# A nanobody against a UPF0236 family transposase-like protein

The target is a UPF0236 family transposase-like protein from Ligilactobacillus salitolerans, and the sequence used here may be a single domain of it. The site spans a helical surface and neighboring strands, mixing hydrophobic, polar and charged side chains.

Target sequence: MNNIVAELVKILKSESSLLKKGQQINAFFVSLARQAISLALTQLDDELAQEKSQNQIHQKKQRTILTAFGEISYVRRYYRT

The binder is a 122-residue nanobody. Its CDR1 and CDR2 loops face the helical surface, while CDR3 reaches both helix and strands.

Starting sequence: QVQLQESGGGLVQAGDSLRLSCTTSGSTLGIVLMGWFRQAPGEEREFGASIMMVAPPKYADSVKGRFTISRDNAKNTVYLQMNSLKAEDTAVYYCAASRAYTRRDPELYDYWGQGTQVTVSS

Predicted complex (target, then binder):
């Protein structure tokens, strides 16, 4: 959280044009969204796993979904049965 | 295509400090998580630390309080500051990156560097 403003200040202090600063800010926020959604989906999988028997869990794999922010990958458990 | 390059390894004395660097080249927008792993001879690759922008860094218990992971986004570089080094810290240190939040599981990281040797003499 506190790192967001510090990163924006770094971009705004750079020697780049205003157009490039805007592009850098947009890319920064898209990256934040991708990371937050990947974390949230992985945490949701953790919460759903607590509702299942430990004997049902087979393995963890990455899964990729397409969103408005582009492709987002997260870790999902795959179960027996 | 993503490439990771570690640097900063070497031979040090117990109690010394050392800073490792990992520079990323190629397309980095899809990278969610960066981490450091280590492997001592005859052992499995062990989680050391990981960093992402939206959560606090994570550390293995064996390195908490002595190691600090940090990042410089302008340089596409992740650092591992290693303080109070012990003989047990001797290993090849690997930088790793993932497109997903893979936690501590090395099998789930997408990209790996070639490793840098850290040797701590007593």
């Amino acid at each position: 959280m506190n790192n967001i403003v510090a990163e924006l200040v770094k971009i705004l202090k750079s020697e780049s044009s205003l157009l490039k600063k805007g592009q850098q800010i947009n890319a920064f926020f898209v990256s934040l969204a991708r990371q937050a959604i990947s974390l949230a989906l992985t945490q949701l999988d953790d919460e759903l796993a607590q509702e299942k028997s430990q004997n049902q869990i087979h393995q963890k794999k990455q899964r990729t979904i397409l969103t408005a922010f582009g492709e987002i990958s997260y870790v999902r458990r795959y179960y027996r049965t | 295509q993503v490439q990771l390059q570690e640097s900063g390894g070497g031979l040090v004395q117990a109690g010394d400090s050392l800073r490792l660097s990992c520079t990323t080249s190629g397309s980095t927008l899809g990278i969610v998580l960066m981490g450091w792993f280590r492997q001592a001879p005859g052992e499995e690759r062990e989680f050391g630390a990981s960093i992402m922008m939206v959560a606090p860094p994570k550390y293995a218990d064996s390195v908490k309080g002595r190691f600090t992971i940090s990042r410089d986004n302008a340089k596409n570089t992740v650092y591992l500051q290693m303080n109070s080094l012990k003989a047990e810290d001797t290993a090849v240190y690997y930088c790793a990156a993932s497109r997903a939040y893979t936690r501590r599981d090395p099998e789930l990281y997408d990209y790996w560097g070639q490793g840098t040797q850290v040797t701590v003499s007593s």

Residues are numbered sequentially along each chain, not by an antibody scheme. Nothing here has been assayed: all structures and effects on binding are computed. Each candidate is compared with the parent sequence, meaning the best design up to that point.

## 1. G30K

G30K, placed in the starting sequence, favorably shifts predicted binding. Gly30 in CDR1 only grazes the target's Arg34, whereas lysine forms a salt bridge with Glu71 on a target strand. The gain probably comes from a long, positively charged side chain reaching a carboxylate that glycine cannot. G30K joins the parent sequence.

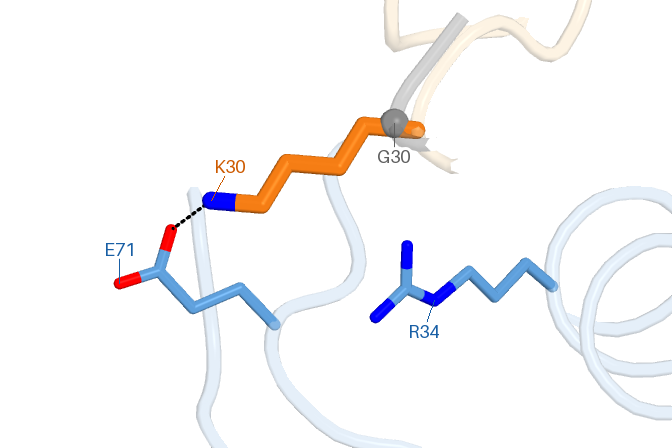
G30K near Arg34 and Glu71, with the old residue in gray, the new side chain in orange and target residues in blue. Throughout, dashed lines are the polar contacts of just the one model drawn; some don't hold up in repeat predictions, and the text doesn't count them.

## 2. L108I

Checked in silico, L108I looks like a wash. Leu108 in CDR3 rests against the target's Lys60 and Val75, and its backbone hydrogen-bonds to Gln62. Isoleucine keeps the latter two interactions but lets go of Lys60. The binder also loses its Ser98 bond to Gln62 and its Thr102 contact with Val75, while its Lys30 settles against Glu71. Either isomer seems adequate here, and leucine stays.

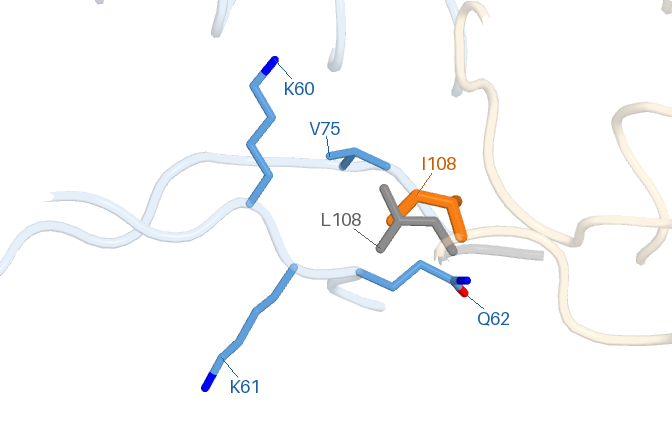
L108I with the target's Lys60, Lys61, Gln62 and Val75.

## 3. A100R

When A100R is modeled, the complex is destabilized. Ala100 in CDR3 sits against the target's Gln62, Ser73 and Tyr74. Arginine keeps these contacts, reaches Val75 and hydrogen-bonds to Gln62, and the binder's Leu29 and Tyr101 make new contacts with the target's Val30 and Ser38.

However, the binder's Ser98, Thr102 and Leu108 lose touch with Gln62, Val75 and Lys60, respectively. The large side chain apparently makes its own contacts at its neighbors' expense, and alanine is retained.

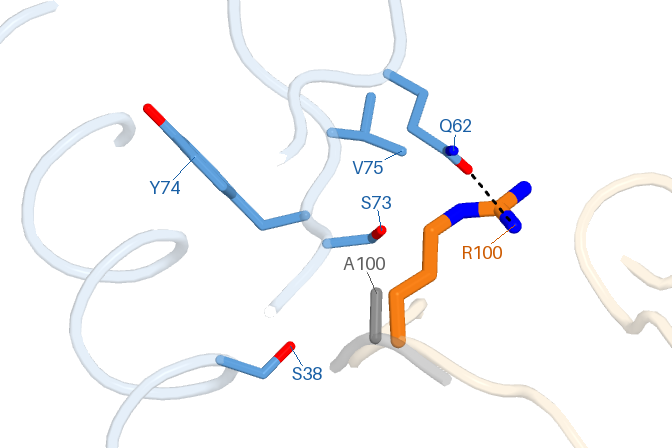
A100R among the target's Ser38, Gln62, Ser73, Tyr74 and Val75.

## 4. R103Q

R103Q leaves predicted binding about where it was. Arg103 in CDR3 forms a salt bridge with Asp46 on the target helix, and glutamine replaces it with a hydrogen bond to the same residue. A neutral donor seems to serve this carboxylate about as well as a charged one. The parent sequence keeps arginine.

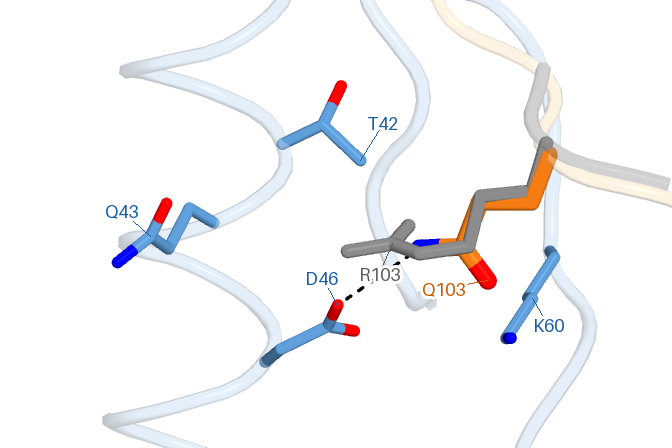
R103Q beside the target's Thr42, Gln43, Asp46 and Lys60.

## 5. V32I

In silico, V32I looks like a downgrade. Val32 in CDR1 lies against the target's Gln35 and Ser38, while isoleucine holds only Gln35. The binder's Met53 also comes away from the target's Ser31. An added methylene that costs contacts suggests an already snug fit against the helix, and valine stays.

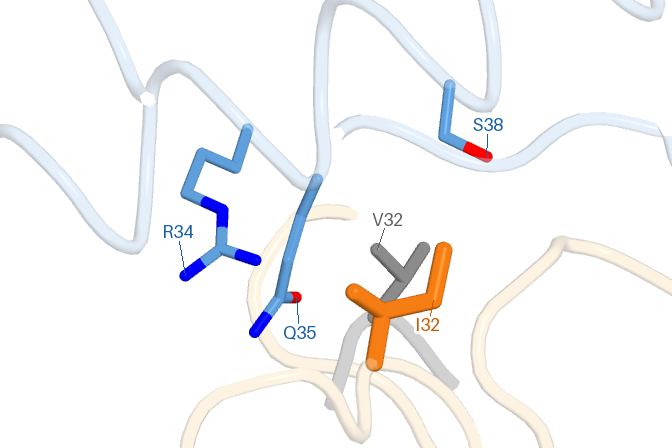
V32I facing the target's Arg34, Gln35 and Ser38.

## 6. D110Y

Modeling D110Y gives a less stable complex. Asp110 in CDR3 hydrogen-bonds to the target's Gln62, but tyrosine finds no lasting partner. The binder's Ser98 and the backbone of its Leu108 also lose their bonds to Gln62, and Leu108 leaves Lys60. The ring probably disrupts a whole cluster of polar groups gathered around one glutamine. The mutation is dropped.

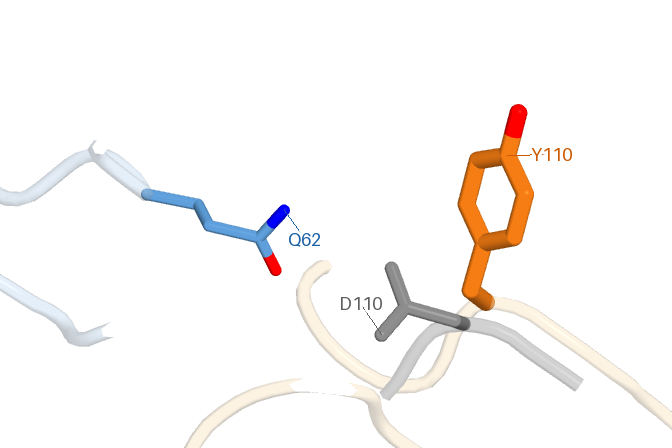
D110Y and the target's Gln62.

## 7. S98V

Placed in the parent sequence, S98V unfavorably shifts predicted binding. Ser98 in CDR3 hydrogen-bonds to the target's Gln62, which valine, lacking a hydroxyl, does not. The binder's Leu108 loses its hold on Gln62 and Lys60, and its Thr102 loses Val75, although its Tyr101 gains contact with the target's Ser38. A small polar residue here seems to help seat the loop on the strands, so serine remains.

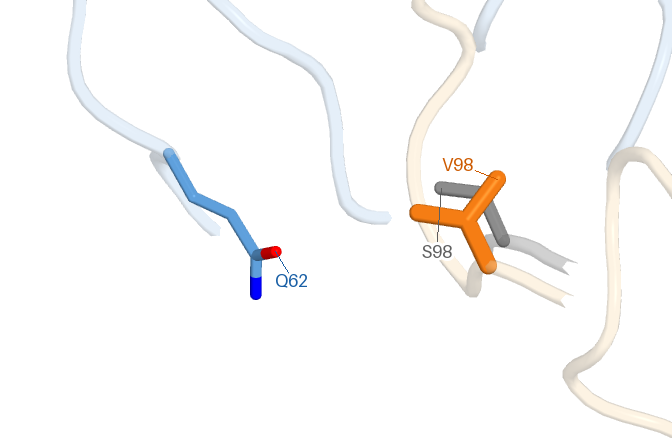
S98V and the target's Gln62.

## 8. M53D

Computationally, M53D looks like an upgrade. Met53 in CDR2 lies across the target's Phe28, Ser31, Leu32 and Gln35, with a backbone hydrogen bond to Gln35. Aspartate gives up Phe28 and Ser31, keeps the rest, and adds side-chain hydrogen bonds to the target's Asn2 and Gln35. The binder's Lys30 also comes to rest against Arg34.

Asparagine and glutamine amides are good donors for a carboxylate, and these bonds plausibly outweigh the lost hydrophobic contact. The parent sequence now carries G30K/M53D.

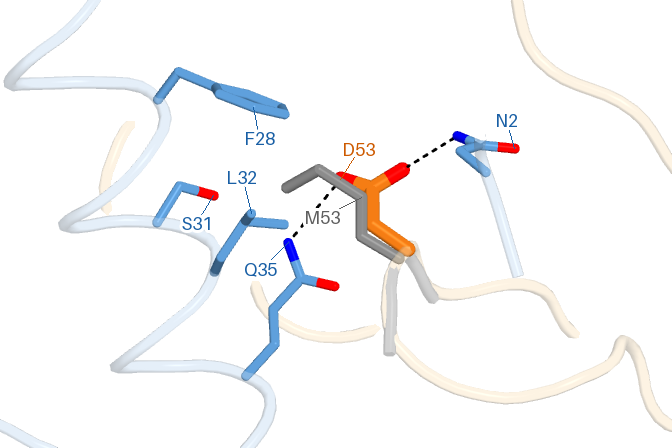
M53D among the target's Asn2, Phe28, Ser31, Leu32 and Gln35.

## 9. R99L

When R99L is modeled, the complex is essentially unaffected. Arg99 in CDR3 only brushes the target's Ser38, Gln62 and Ser73, and leucine is similarly loose against Gln62 and Ser73. The binder's Asp53 slips off the target's Leu32, at no evident cost. The arginine seems to contribute little, but with no gain from replacing it, it stays.

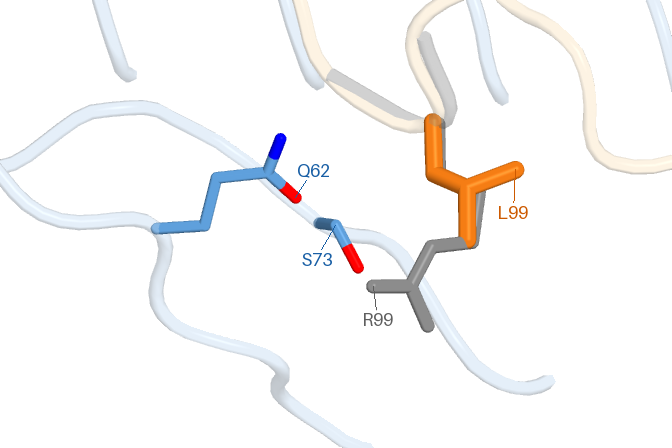
R99L near the target's Gln62 and Ser73.

## 10. V54Y

V54Y shifts predicted binding very unfavorably. Val54 in CDR2 nestles against Leu32, Gln35 and Ala36 of the target helix. With tyrosine, the binder cannot be placed reliably on the target, so there are no new contacts to interpret. A likely explanation is that a hydrophobic patch suited to valine has no room for a phenol ring. Valine is kept.

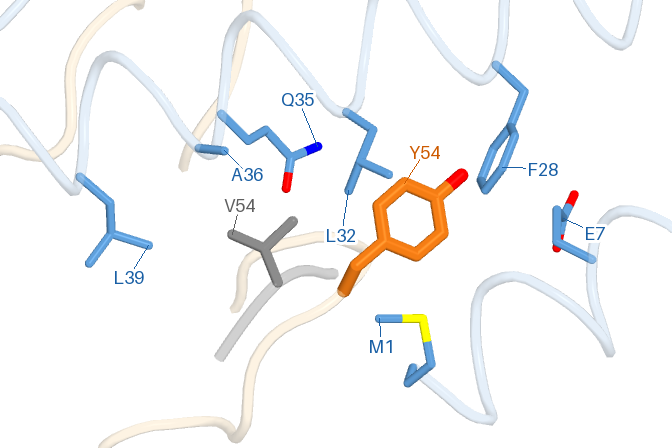
V54Y with the target's Leu32, Gln35, Ala36 and surrounding residues.

## 11. A100K

Checked in silico, A100K looks like a step down. Like the parent's alanine, lysine touches the target's Gln62 and Ser73. It trades Tyr74 for Val75 and adds a hydrogen bond to Gln62.

The other losses fall in CDR1, where Leu29 and Val32 part from the target's Arg34 and Lys30 loses its salt bridge with Glu71. As with arginine, a long, basic side chain here appears to unseat other parts of the binder. Alanine stays.

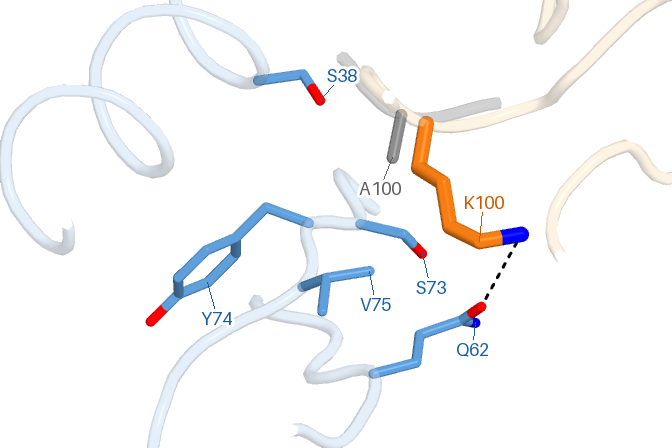
A100K among the target's Ser38, Gln62, Ser73, Tyr74 and Val75.

## 12. T102P

With T102P, the modeled complex is stabilized. Thr102 in CDR3 rests on the target's Val75, while proline barely reaches it, so the contacts do not explain the gain. Proline restricts backbone rotation and may hold the loop in a shape that suits the target, though this is conjecture. T102P is carried forward in the parent sequence.

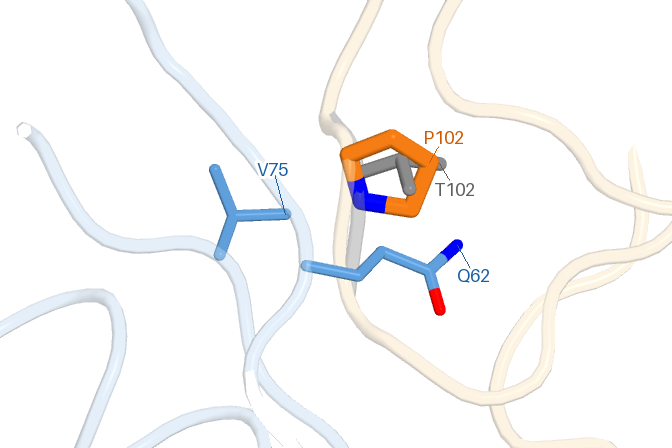
T102P near the target's Gln62 and Val75.

## 13. L29G

L29G, placed in the parent sequence, leaves predicted binding roughly unchanged. Leu29 in CDR1 hydrogen-bonds to the target's Arg34 through its backbone, and glycine does the same. Elsewhere, the binder's Val54 picks up contact with the target's Met1. The leucine side chain seems dispensable, but removing it brings no advantage, and it stays.

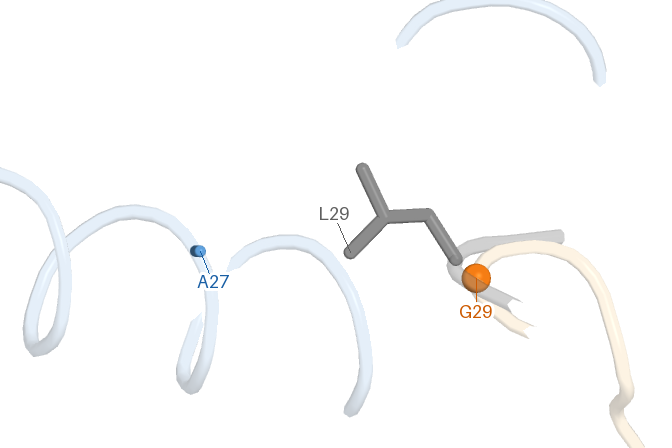
L29G beside the target's Ala27.

## 14. R103V

In silico, R103V looks like a downgrade. The CDR3 salt bridge to the target's Asp46 disappears, and valine makes no persistent contact in its place. The binder's Leu29 also loses its backbone bond to Arg34. Taken with the tolerated glutamine, this suggests that position 103 needs a hydrogen-bond donor long enough to reach Asp46, whether charged or not. Arginine is retained.

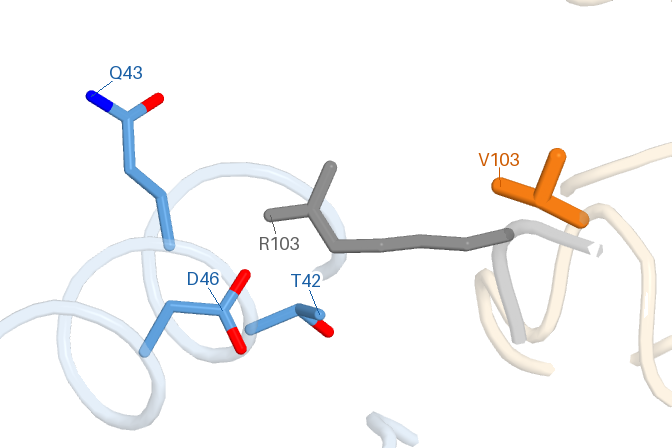
R103V beside the target's Thr42, Gln43 and Asp46.

## 15. D110N

When D110N is modeled, the stability of the complex hardly changes. Asparagine has nearly the shape of aspartate and preserves the CDR3 hydrogen bond to the target's Gln62, with no contacts lost elsewhere. Size and hydrogen bonding evidently matter more here than negative charge. The parent sequence keeps aspartate.

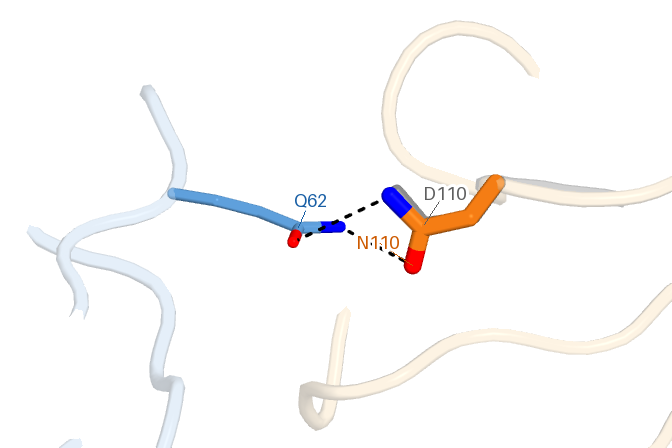
D110N and the target's Gln62.

## 16. D110H

D110H moves predicted binding in an unfavorable direction. Histidine hydrogen-bonds to the target's Gln62, as aspartate does, and also presses against it. Yet the binder's Ser98 and Leu108 both lose their own bonds to that glutamine. Both rings tried at position 110 break these neighboring bonds, while asparagine spares them, which points to crowding. The mutation is not kept.

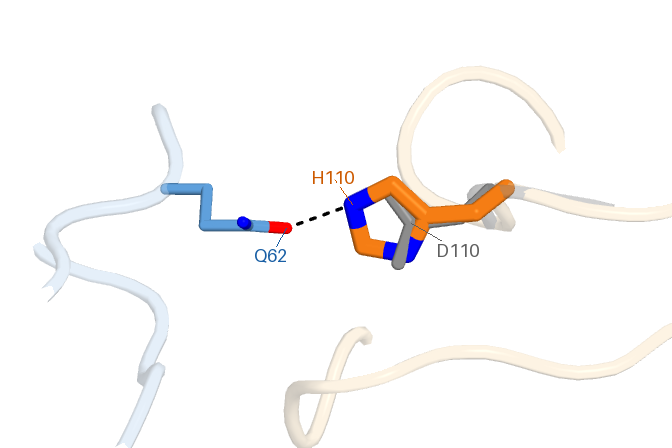
D110H and the target's Gln62.

## 17. R99T

Checked computationally, R99T looks like a wash. Threonine replaces the glancing contacts of the binder's Arg99 with a hydrogen bond to the target's Gln62. That glutamine already bonds to the binder's Ser98, Leu108 and Asp110, so a further partner may have little to add. Arginine remains.

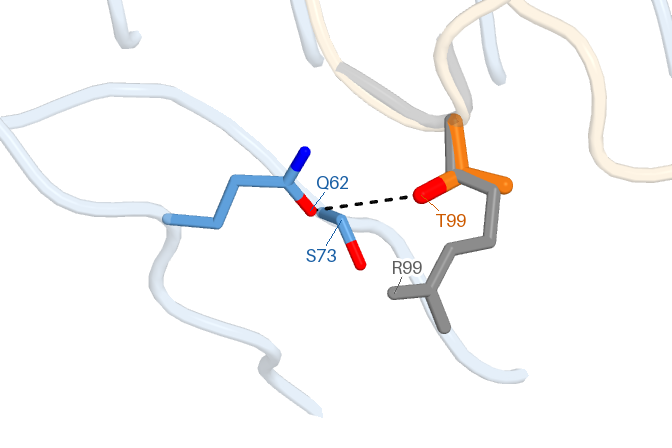
R99T near the target's Gln62 and Ser73.

## 18. R99K

Modeling R99K leaves the complex about as stable as before. Lysine keeps the positive charge and skims the target's Ser38, Gln62 and Ser73 just as arginine does. Hydrophobic, small polar and basic residues all fare alike at this CDR3 position, suggesting that it bears little of the interface. The parent sequence is unchanged.

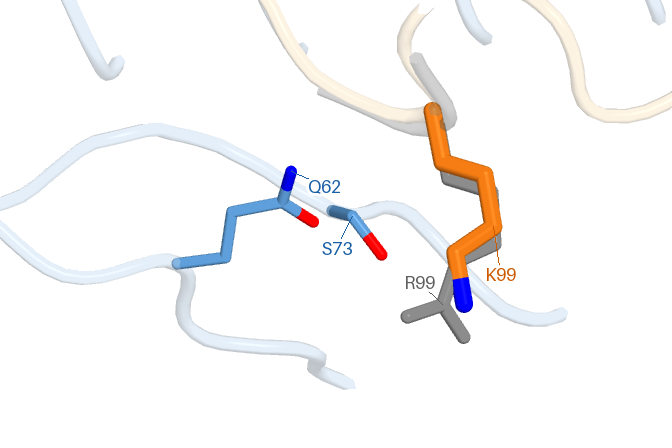
R99K near the target's Gln62 and Ser73.

## 19. L29Y

L29Y leaves predicted binding about where it was. The backbone hydrogen bond from this CDR1 position to the target's Arg34 gives way to contact between tyrosine and the same arginine, perhaps an even trade. With glycine also tolerated, the position appears indifferent to side-chain size. Leucine stays.

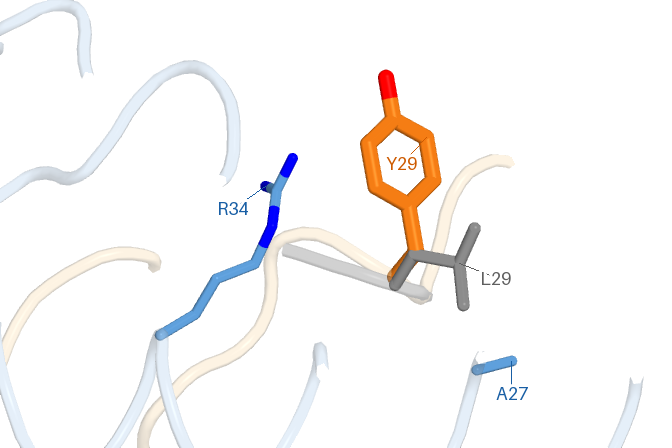
L29Y with the target's Ala27 and Arg34.

## The resulting design

The best design carries G30K/M53D/T102P, each mutation having improved on its parent in a separate step. It is predicted to bind far better than the starting nanobody, although confidence in the modeled interface is only moderate.

Final sequence: QVQLQESGGGLVQAGDSLRLSCTTSGSTLKIVLMGWFRQAPGEEREFGASIMDVAPPKYADSVKGRFTISRDNAKNTVYLQMNSLKAEDTAVYYCAASRAYPRRDPELYDYWGQGTQVTVSS

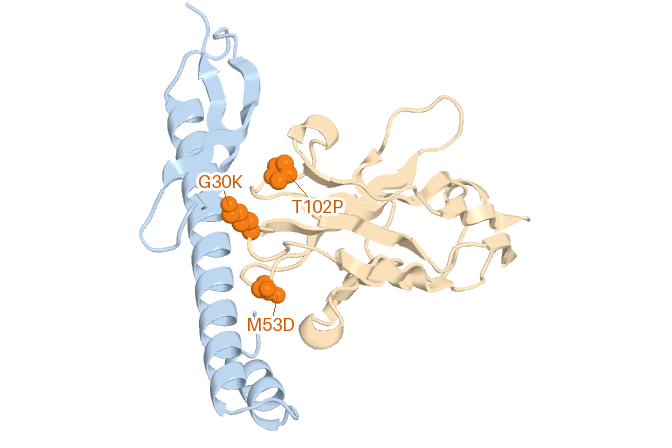
The whole final complex, with the target in pale blue, the binder in pale orange and the side chains that differ from the start as orange spheres.

## What the target asks of a binder

Along the target's helical surface, the predictions favor compact hydrophobic residues with polar partners alongside. The binder's Val32 fits against Arg34, Gln35 and Ser38, and its Val54 against Leu32, Gln35 and Ala36. Aspartate at position 53 bonds to Gln35, and this bond persists in the final model, whereas the one to Asn2 does not. The binder's Met52 and Tyr101 cover the target's Leu39, but neither has been varied.

The target's acidic residues offer further anchors. The predictions favor lysine at binder position 30 for Glu71, and a long donor, arginine or glutamine, at 103 for Asp46.

On the strands, the target's Gln62 is the hub, engaged by the binder's Ser98, the backbone of residue 108, and aspartate or asparagine at 110. The predictions favor alanine at 100, leucine or isoleucine at 108, and proline at 102, the last for reasons the contacts do not reveal. Binder positions 29 and 99 tolerate every replacement tried.

The predictions argue against added bulk at binder positions 32 and especially 54, long basic side chains at 100, rings at 110, and valine in place of the polar residues at 98 and 103. A new hydrogen bond to Gln62 offers no predicted gain when it costs contacts elsewhere in the interface.